# Redesigning a minibinder against the resolvase RusA

A tryptophan on a surface helix was the most distinctive residue of the binding site on RusA, a prophage-encoded Holliday junction resolvase from Veillonellaceae. None of these 64-residue minibinders was made or assayed; structures and binding outcomes alike were computed.

Target sequence: MNQPYTFTITGRPITKKNSMRRTKNSLMQSKQYAAYEESALWQLKVRHKENTIDCPVIMTALYYMPNRKSWPDLIGLLQATCDILEKAAILANDRLVVGFGDSRIAGIDKQNPHVDIGIEIVPTDGIAYTLDPYVLKNMRRA

Starting binder: DDDEEELVNNMRNGLKEAEEHDVSAADLEEFIKFFKELFKDYDNPEFKEVLKLFEELLERRKKQ

Folding the sequences together gives this model.
């Protein structure tokens, strides 16, 4: 039976392209994401997570915003989280994520905006799961 | 301002994690360097306050 991996990243969830946040220039927008990403990678690194997952997974992310201002889109948040897990070497590649389960913007937590992340290894019992990009590429040629 | 406050909040989140976990002095130095560069063009008193806390933590970890 597969055991889930769980993580919490504190900080206001933000996307790389935050269209809900108006700044005077694009430099500040890139600084906001860079600061979030650096903090997130730091938080994952200090928890001594040493195992890299290199098999298909379901990643469930529950996002808690600090308020309704600059409300991000869920797809952008999911993309950022996948990128961060790959950069932190928790996932070998973000294409390993084959589903998002019950992922959602789950609520508001003014005092502690954060994301709760659960990773479940996909059971392959009796199923040939062809997530190899090489196999997918060859199937499209047909 | 509000944009600078959000940058500082991300730095504070990193500090909280570093205080709660066993983190190397080298990793602390890299994190501090990142935020010093991020704030190089801003005169922000909250950043300076948080930076001082990080530098105090760094000195404690060098003494381990």
């Amino acid at each position: 039976m597969n055991q889930p991996y769980t993580f919490t990243i504190t900080g206001r969830p933000i996307t790389k392209k935050n269209s809900m946040r108006r700044t005077k220039n694009s430099l500040m927008q890139s600084k906001q994401y860079a600061a979030y990403e650096e903090s997130a990678l730091w938080q994952l690194k200090v928890r001594h997570k040493e195992n890299t997952i290199d098999c298909p997974v379901i990643m469930t992310a529950l996002y808690y915003m600090p308020n309704r201002k600059s409300w991000p889109d869920l797809i952008g948040l999911l993309q950022a989280t996948c990128d961060i897990l790959e950069k932190a070497a928790i996932l070998a590649n973000d294409r390993l994520v084959v589903g998002f389960g019950d992922s959602r913007i789950a609520g508001i937590d003014k005092q502690n905006p954060h994301v709760d992340i659960g990773i479940e290894i996909v059971p392959t019992d009796g199923i040939a799961y062809t997530l190899d990009p090489y196999v997918l590429k060859n199937m499209r040629r047909a | 301002d509000d944009d600078e406050e959000e940058l500082v909040n991300n730095m504070r989140n990193g500090l909280k994690e570093a205080e709660e976990h066993d983190v190397s002095a080298a990793d602390l130095e890299e994190f501090i360097k990142f935020f010093k560069e991020l704030f190089k063009d801003y005169d922000n008193p909250e950043f300076k306050e948080v930076l001082k806390l990080f530098e105090e933590l760094l000195e404690r970890r060098k003494k381990q």

In the starting model, binder A18, V23, D27, L28 and F31 surrounded that tryptophan, target W42. Binder N10, F34, F35 and L38 gathered around target A35, while binder E17 and D27 formed salt bridges with target R47 and K45, respectively. Each trial modified the running best, initially this design, and substitutions were carried forward only where stated.

## Trial 1

Modelled with the target, the A18I, F34N, F35V variant appeared to be a far weaker binder. Binder A18 had rested on target W42, F34 on target A34, A35 and E38, and F35 on target A35. The variant could not be placed reliably, so its contacts were unknown. Removing two aromatic rings while adding bulk beside the tryptophan may have spoiled the fit.

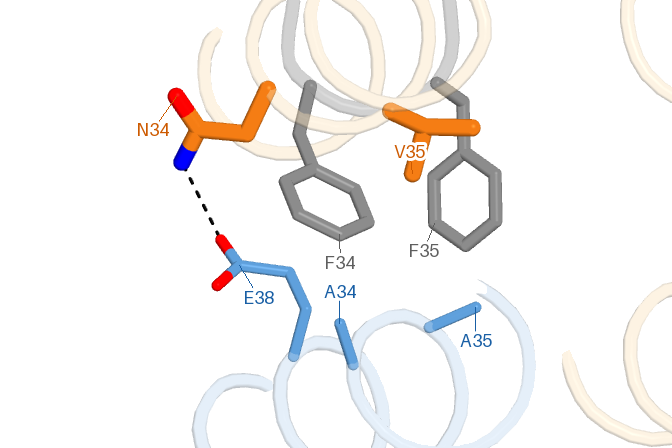
F34N and F35V near target A34, A35 and E38, with old side chains in gray, new ones in orange and target residues in blue. Here and below, any dashes link polar atoms that lie close in one sampled model; the description keeps to bonds found in a majority of the models.

## Trial 2

Relative to the running best, D3G, F31H and K40A made a far better predicted binder. Binder H31 kept the phenylalanine's packing against target E38 and W42 and added a hydrogen bond to E38, plausibly because a polar ring suits both neighbours. Binder G3 gave up most contact with target M28 and Q32, and position 40 made no lasting contact either way. Binder E6 also gained a salt bridge to target R12. All three substitutions were carried forward, their individual contributions unresolved.

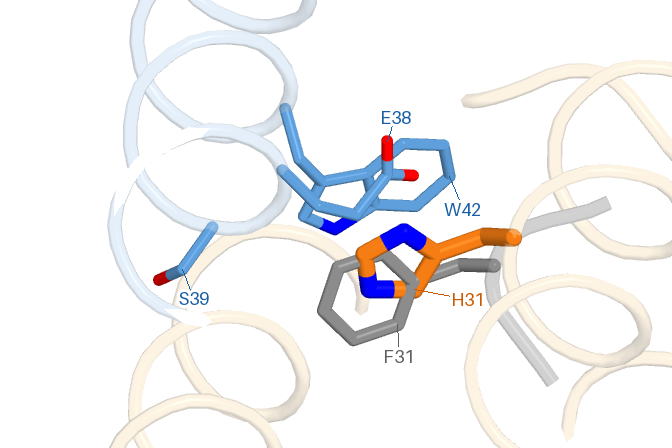
F31H beside target E38, S39 and W42.

## Trial 3

With N10L, H31Y and Y42V, binding was expected to fall sharply from the running best. Binder Y31 still lay against target E38 and W42 but lacked the hydrogen bond to E38. Binder L10 met target A35 and S39 without the asparagine's backbone hydrogen bond to S39, and binder V42 kept target M28 but lost K31. The missing hydrogen bonds may have contributed.

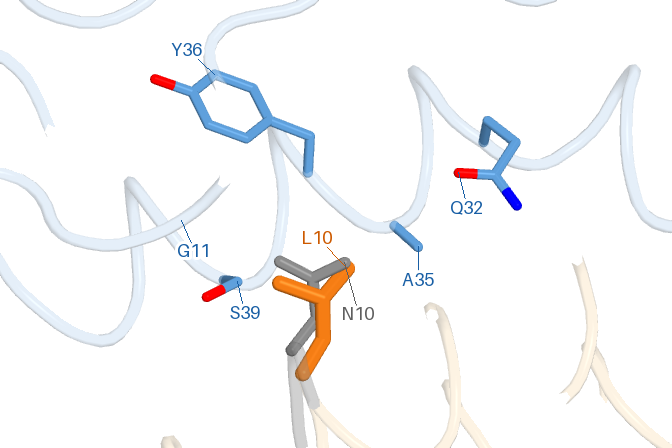
N10L among target A35, Y36 and S39.

## Trial 4

The predicted effect of G3D, L7M and H31F on binding was unfavorable. Binder D3 gained a salt bridge to target R21 and a hydrogen bond to Q32, while binder M7 exchanged target M28 for A35. Binder F31, however, could not hydrogen-bond to target E38, and binder E6 lost its bridge to target R12. The new contacts apparently did not compensate.

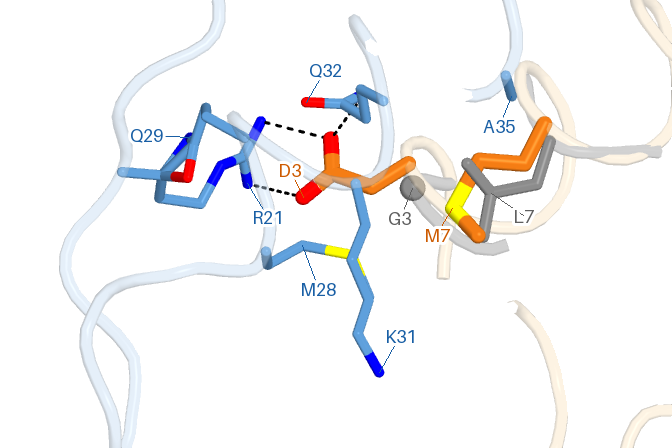
L7M and G3D near target R21, M28, K31, Q32 and A35.

## Trial 5

Judged against the running best, the N10L, N13L, E17L variant's modelled hold was firmer. Binder L10 lay against target S39, and binder L13 reached target Q43 as well as T10. Binder L17 gave up the salt bridge to target R47 but covered Q43, V46 and R47. Leucines can pack against the carbon portions of polar side chains, which may explain why this stretch accepted them. All three were kept, including N10L, which had been part of a losing set in trial 3.

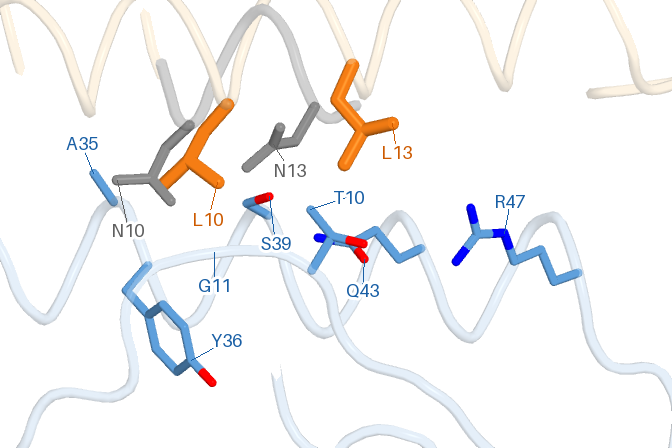
N10L and N13L facing target T10, S39 and Q43.

## Trial 6

The L10F, L13F, F35M mutant was classed as strongly reducing predicted affinity. Binder F10 spread over target A35, Y36 and S39, and binder F13 kept the leucine's partners, target T10 and Q43. Binder M35 lost the ring's contacts with target A35 and E38. That loss, or crowding by the larger residues on the binder's first helix, could have been responsible.

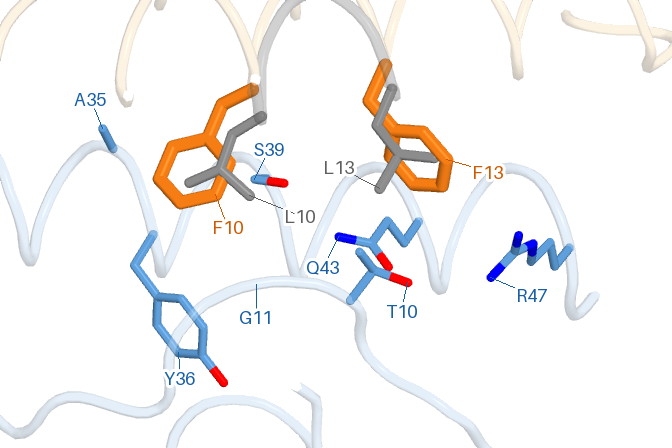
L10F and L13F near target T10, Y36, S39 and Q43.

## Trial 7

In the modelled complex, the L10E, A18P, F35L variant seemed a much weaker binder. The replaced residues had touched target S39, W42, and A35 with E38, respectively, and no trustworthy arrangement emerged for their successors. Proline tends to disrupt helices, and glutamate is costly to bury, so either was a plausible cause, as was losing the ring at binder position 35.

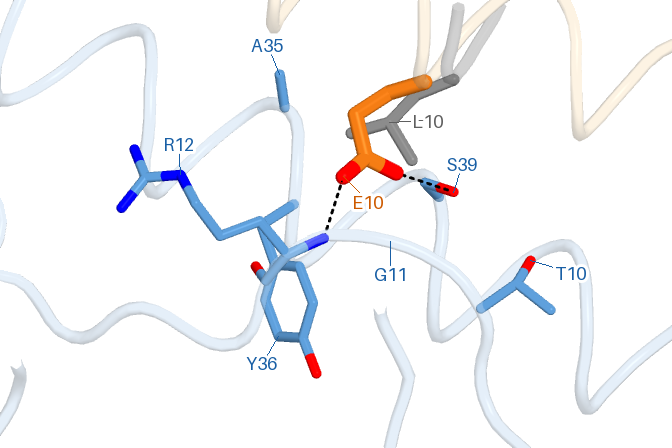
L10E with target R12, A35, Y36 and S39.

## Trial 8

Compared with the running best, V23T, D27N and L28Y produced a far poorer predicted binder. Neutral binder N27 still touched target K45 but lost the salt bridge and its contact with W42. Binder T23 let go of target V46, while binder Y28 stayed on target W42. Binder A18 also left the tryptophan, suggesting that both charge pairing and the enclosure of this ring had suffered.

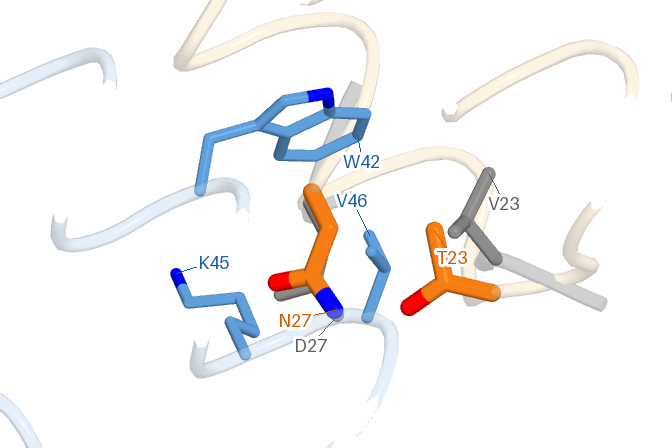
D27N and V23T beside target W42, K45 and V46.

## Trial 9

Once G3D, A18S and H31F were introduced, binding was expected to decrease greatly. Binder D3 hydrogen-bonded to target Q32, and binder S18 replaced packing on target W42 with a hydrogen bond. Binder F31 again lacked the bond to target E38, and binder V23 slipped off target V46. As in trial 4, restoring D3 and F31 together accompanied a decline, though their effects could not be separated.

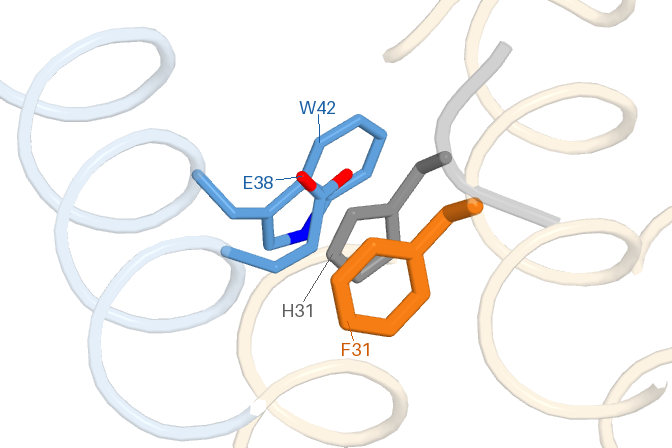
H31F next to target E38 and W42.

## Trial 10

For G14H, L38Y and Y42F, the computed effect on binding was strongly unfavorable. Binder H14 kept the backbone hydrogen bond to target W42 and added a bond to S39. Binder Y38 lost packing on target K31, and binder F42 met target M28 instead of L27. Binder D27 and F35 came away from target W42 and A35, respectively, so larger side chains may have wedged the surfaces apart.

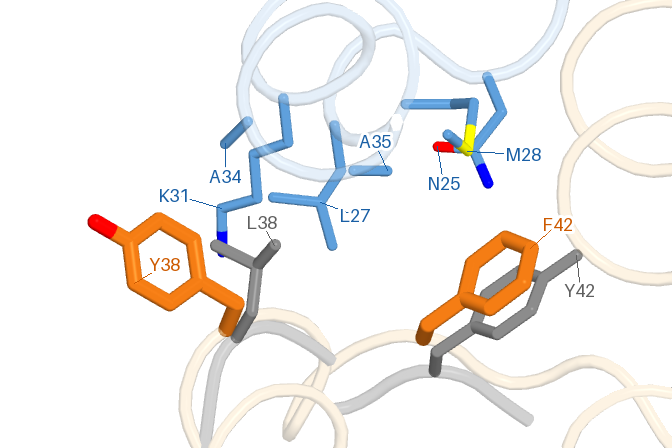
L38Y and Y42F near target L27, M28, K31 and A34.

## Trial 11

The predicted hold of the E6S, H21Y, F35L variant was far looser than that of the running best. Binder Y21 added target R47 to its contact with V46. The short binder S6, though, lost the hydrogen bond to the backbone of target R12, and binder L35 no longer reached target A35 or E38. These two losses probably outweighed the gain.

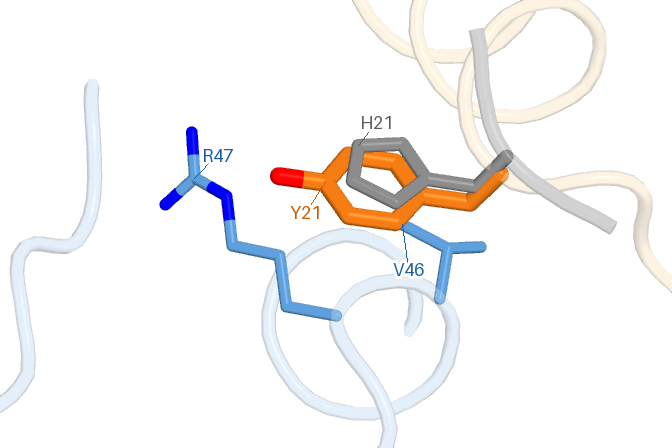
H21Y alongside target V46 and R47.

## Trial 12

The prediction classed the L10V, L28F, Y42F mutant as affinity-reducing. Binder V10 touched target A35 instead of S39, binder F28 remained on target W42, and binder F42 moved from target L27 to M28 and K31. Binder L13 and L17 lost target Q43 and R47, respectively. Valine branches close to the backbone and favors helices less than leucine, so it may have unsettled the first helix.

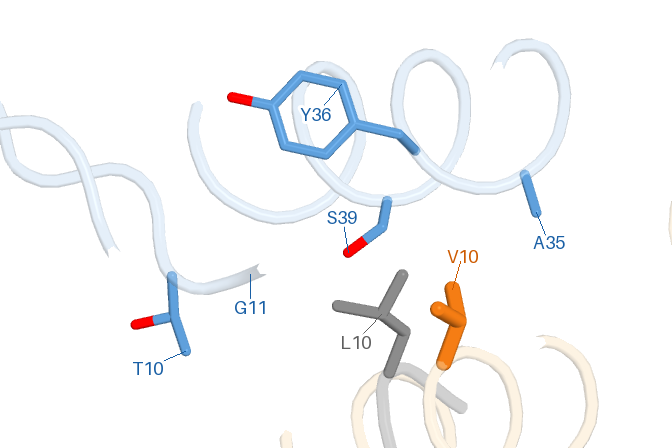
L10V near target A35, Y36 and S39.

## Trial 13

The D27H, H31M, Y42A variant appeared to bind far more weakly in the model. Binder H27 only grazed target W42 and K45, without the salt bridge. Binder M31 kept target W42 but lost E38, and binder A42 made no lasting contact where tyrosine had met target L27. The backbone hydrogen bond from binder G14 to target W42 vanished too. Stripping the polar anchors around the tryptophan was a likely cause.

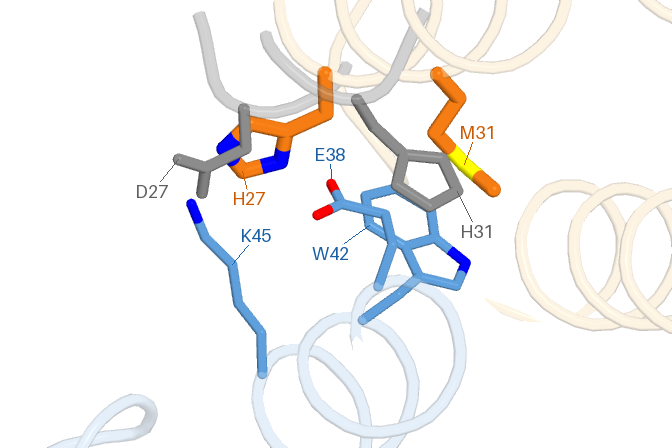
D27H and H31M around target E38, W42 and K45.

## Trial 14

Relative to the running best, L7M, L28M and F35W gave a better predicted binder. Binder L7 had touched only target M28, whereas the flexible M7 also reached target K31, Q32 and A35. Binder W35 kept a ring on target A35 but lost E38. The binder's new M28 only brushed target W42, which binder A18 left and L17 now met. All three substitutions were carried forward. Broader packing by M7 may have helped, although L7M had not rescued trial 4.

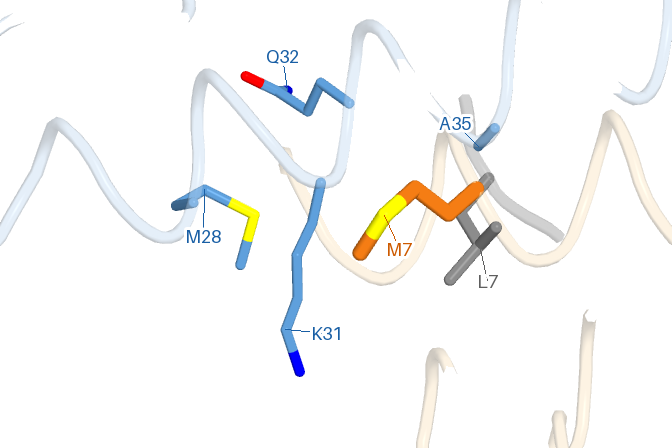
L7M among target M28, K31, Q32 and A35.

## Trial 15

With H21D, L38K and D41A, binding was expected to drop below the running best. Binder K38 lost the leucine's packing on target K31 and A35, along with the backbone hydrogen bond to K31. Binder A41 could not keep the salt bridge to that same lysine, while binder D21 still touched target V46. Removing an acid and adding a positive charge near target K31 was probably a poor electrostatic match.

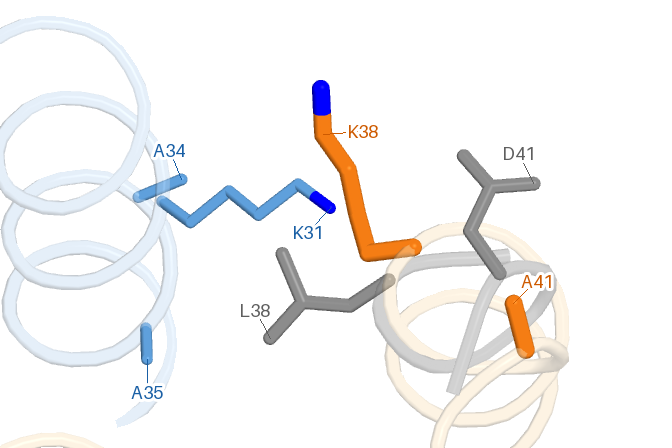
L38K and D41A near target K31, A34 and A35.

## Trial 16

The modelled effect of D1R, L10I and F34L on binding was highly unfavorable. Binder I10 kept target A35 and S39 but lost Y36, and binder L34 kept target E38 but lost A34 and A35. Binder D1 had scarcely met target M28, and R1 found no stable partner. Thinner coverage around the target's alanines may explain the decline.

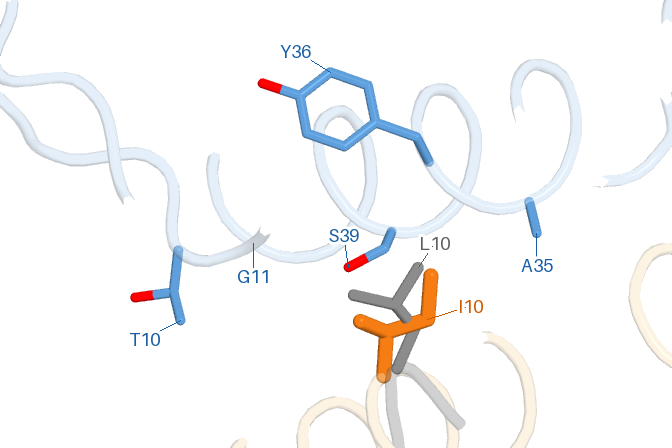
L10I facing target A35, Y36 and S39.

## Trial 17

Judged against the running best, the M11L, H21N, Y42L variant's predicted hold was about the same. Binder position 11 stayed off the interface, binder N21 retained target V46, and binder L42 kept target M28 while losing K31. These peripheral changes seemed tolerated, but they were not carried forward.

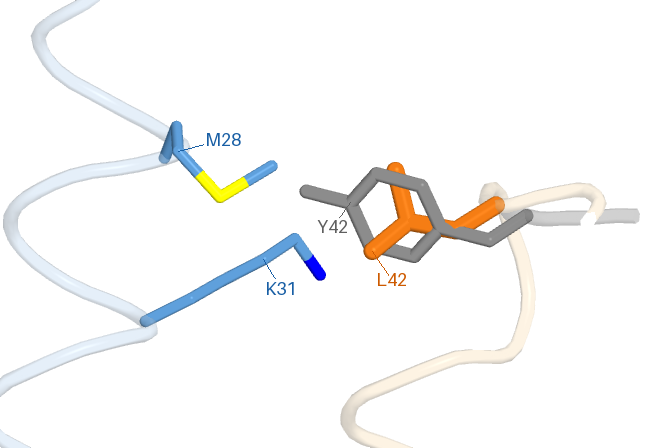
Y42L beside target M28 and K31.

## The final design

The best design overall came from trial 14 and was predicted to bind far better than the start, with a confidently modelled interface. It carried D3G, L7M, N10L, N13L, E17L, L28M, F31H, F35W and K40A.

Final binder: DDGEEEMVNLMRLGLKLAEEHDVSAADMEEHIKFWKELFADYDNPEFKEVLKLFEELLERRKKQ

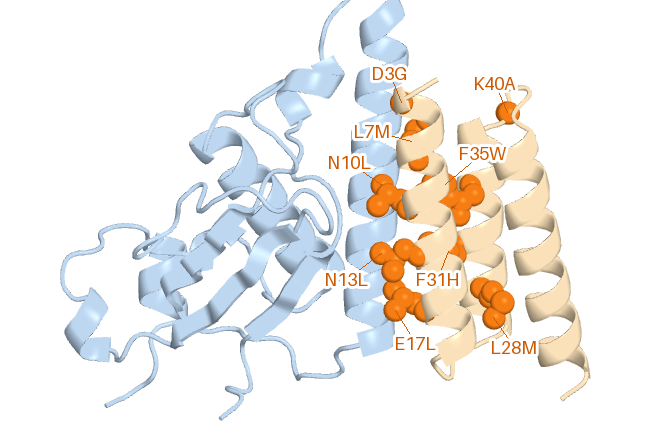
The whole final complex, with the target in pale blue, the binder in pale orange and side chains that differ from the start as orange spheres.

## What this target wants from a binder

Because substitutions always came in groups, these preferences were inferences. Around target W42, the predictions favored a small binder G14, nonpolar L17 and V23, and polar anchors on either side: an acidic binder D27 for target K45, and a hydrogen-bonding ring, binder H31, for target E38.

Around target A35, they favored hydrophobic binder M7, L10 and L38, with aromatic rings at binder positions 34 and 35. Binder L13 extended the nonpolar face to target T10 and Q43, and acidic binder E6 and D41 paired with target R12 and K31. Binder positions 11, 21 and 42 allowed some variation.

The predictions disfavored sets that removed those acids or rings, replaced binder G14 or A18 with larger residues, or exchanged binder L10 for an aromatic, charged or beta-branched side chain. New contacts elsewhere did not make up for such changes.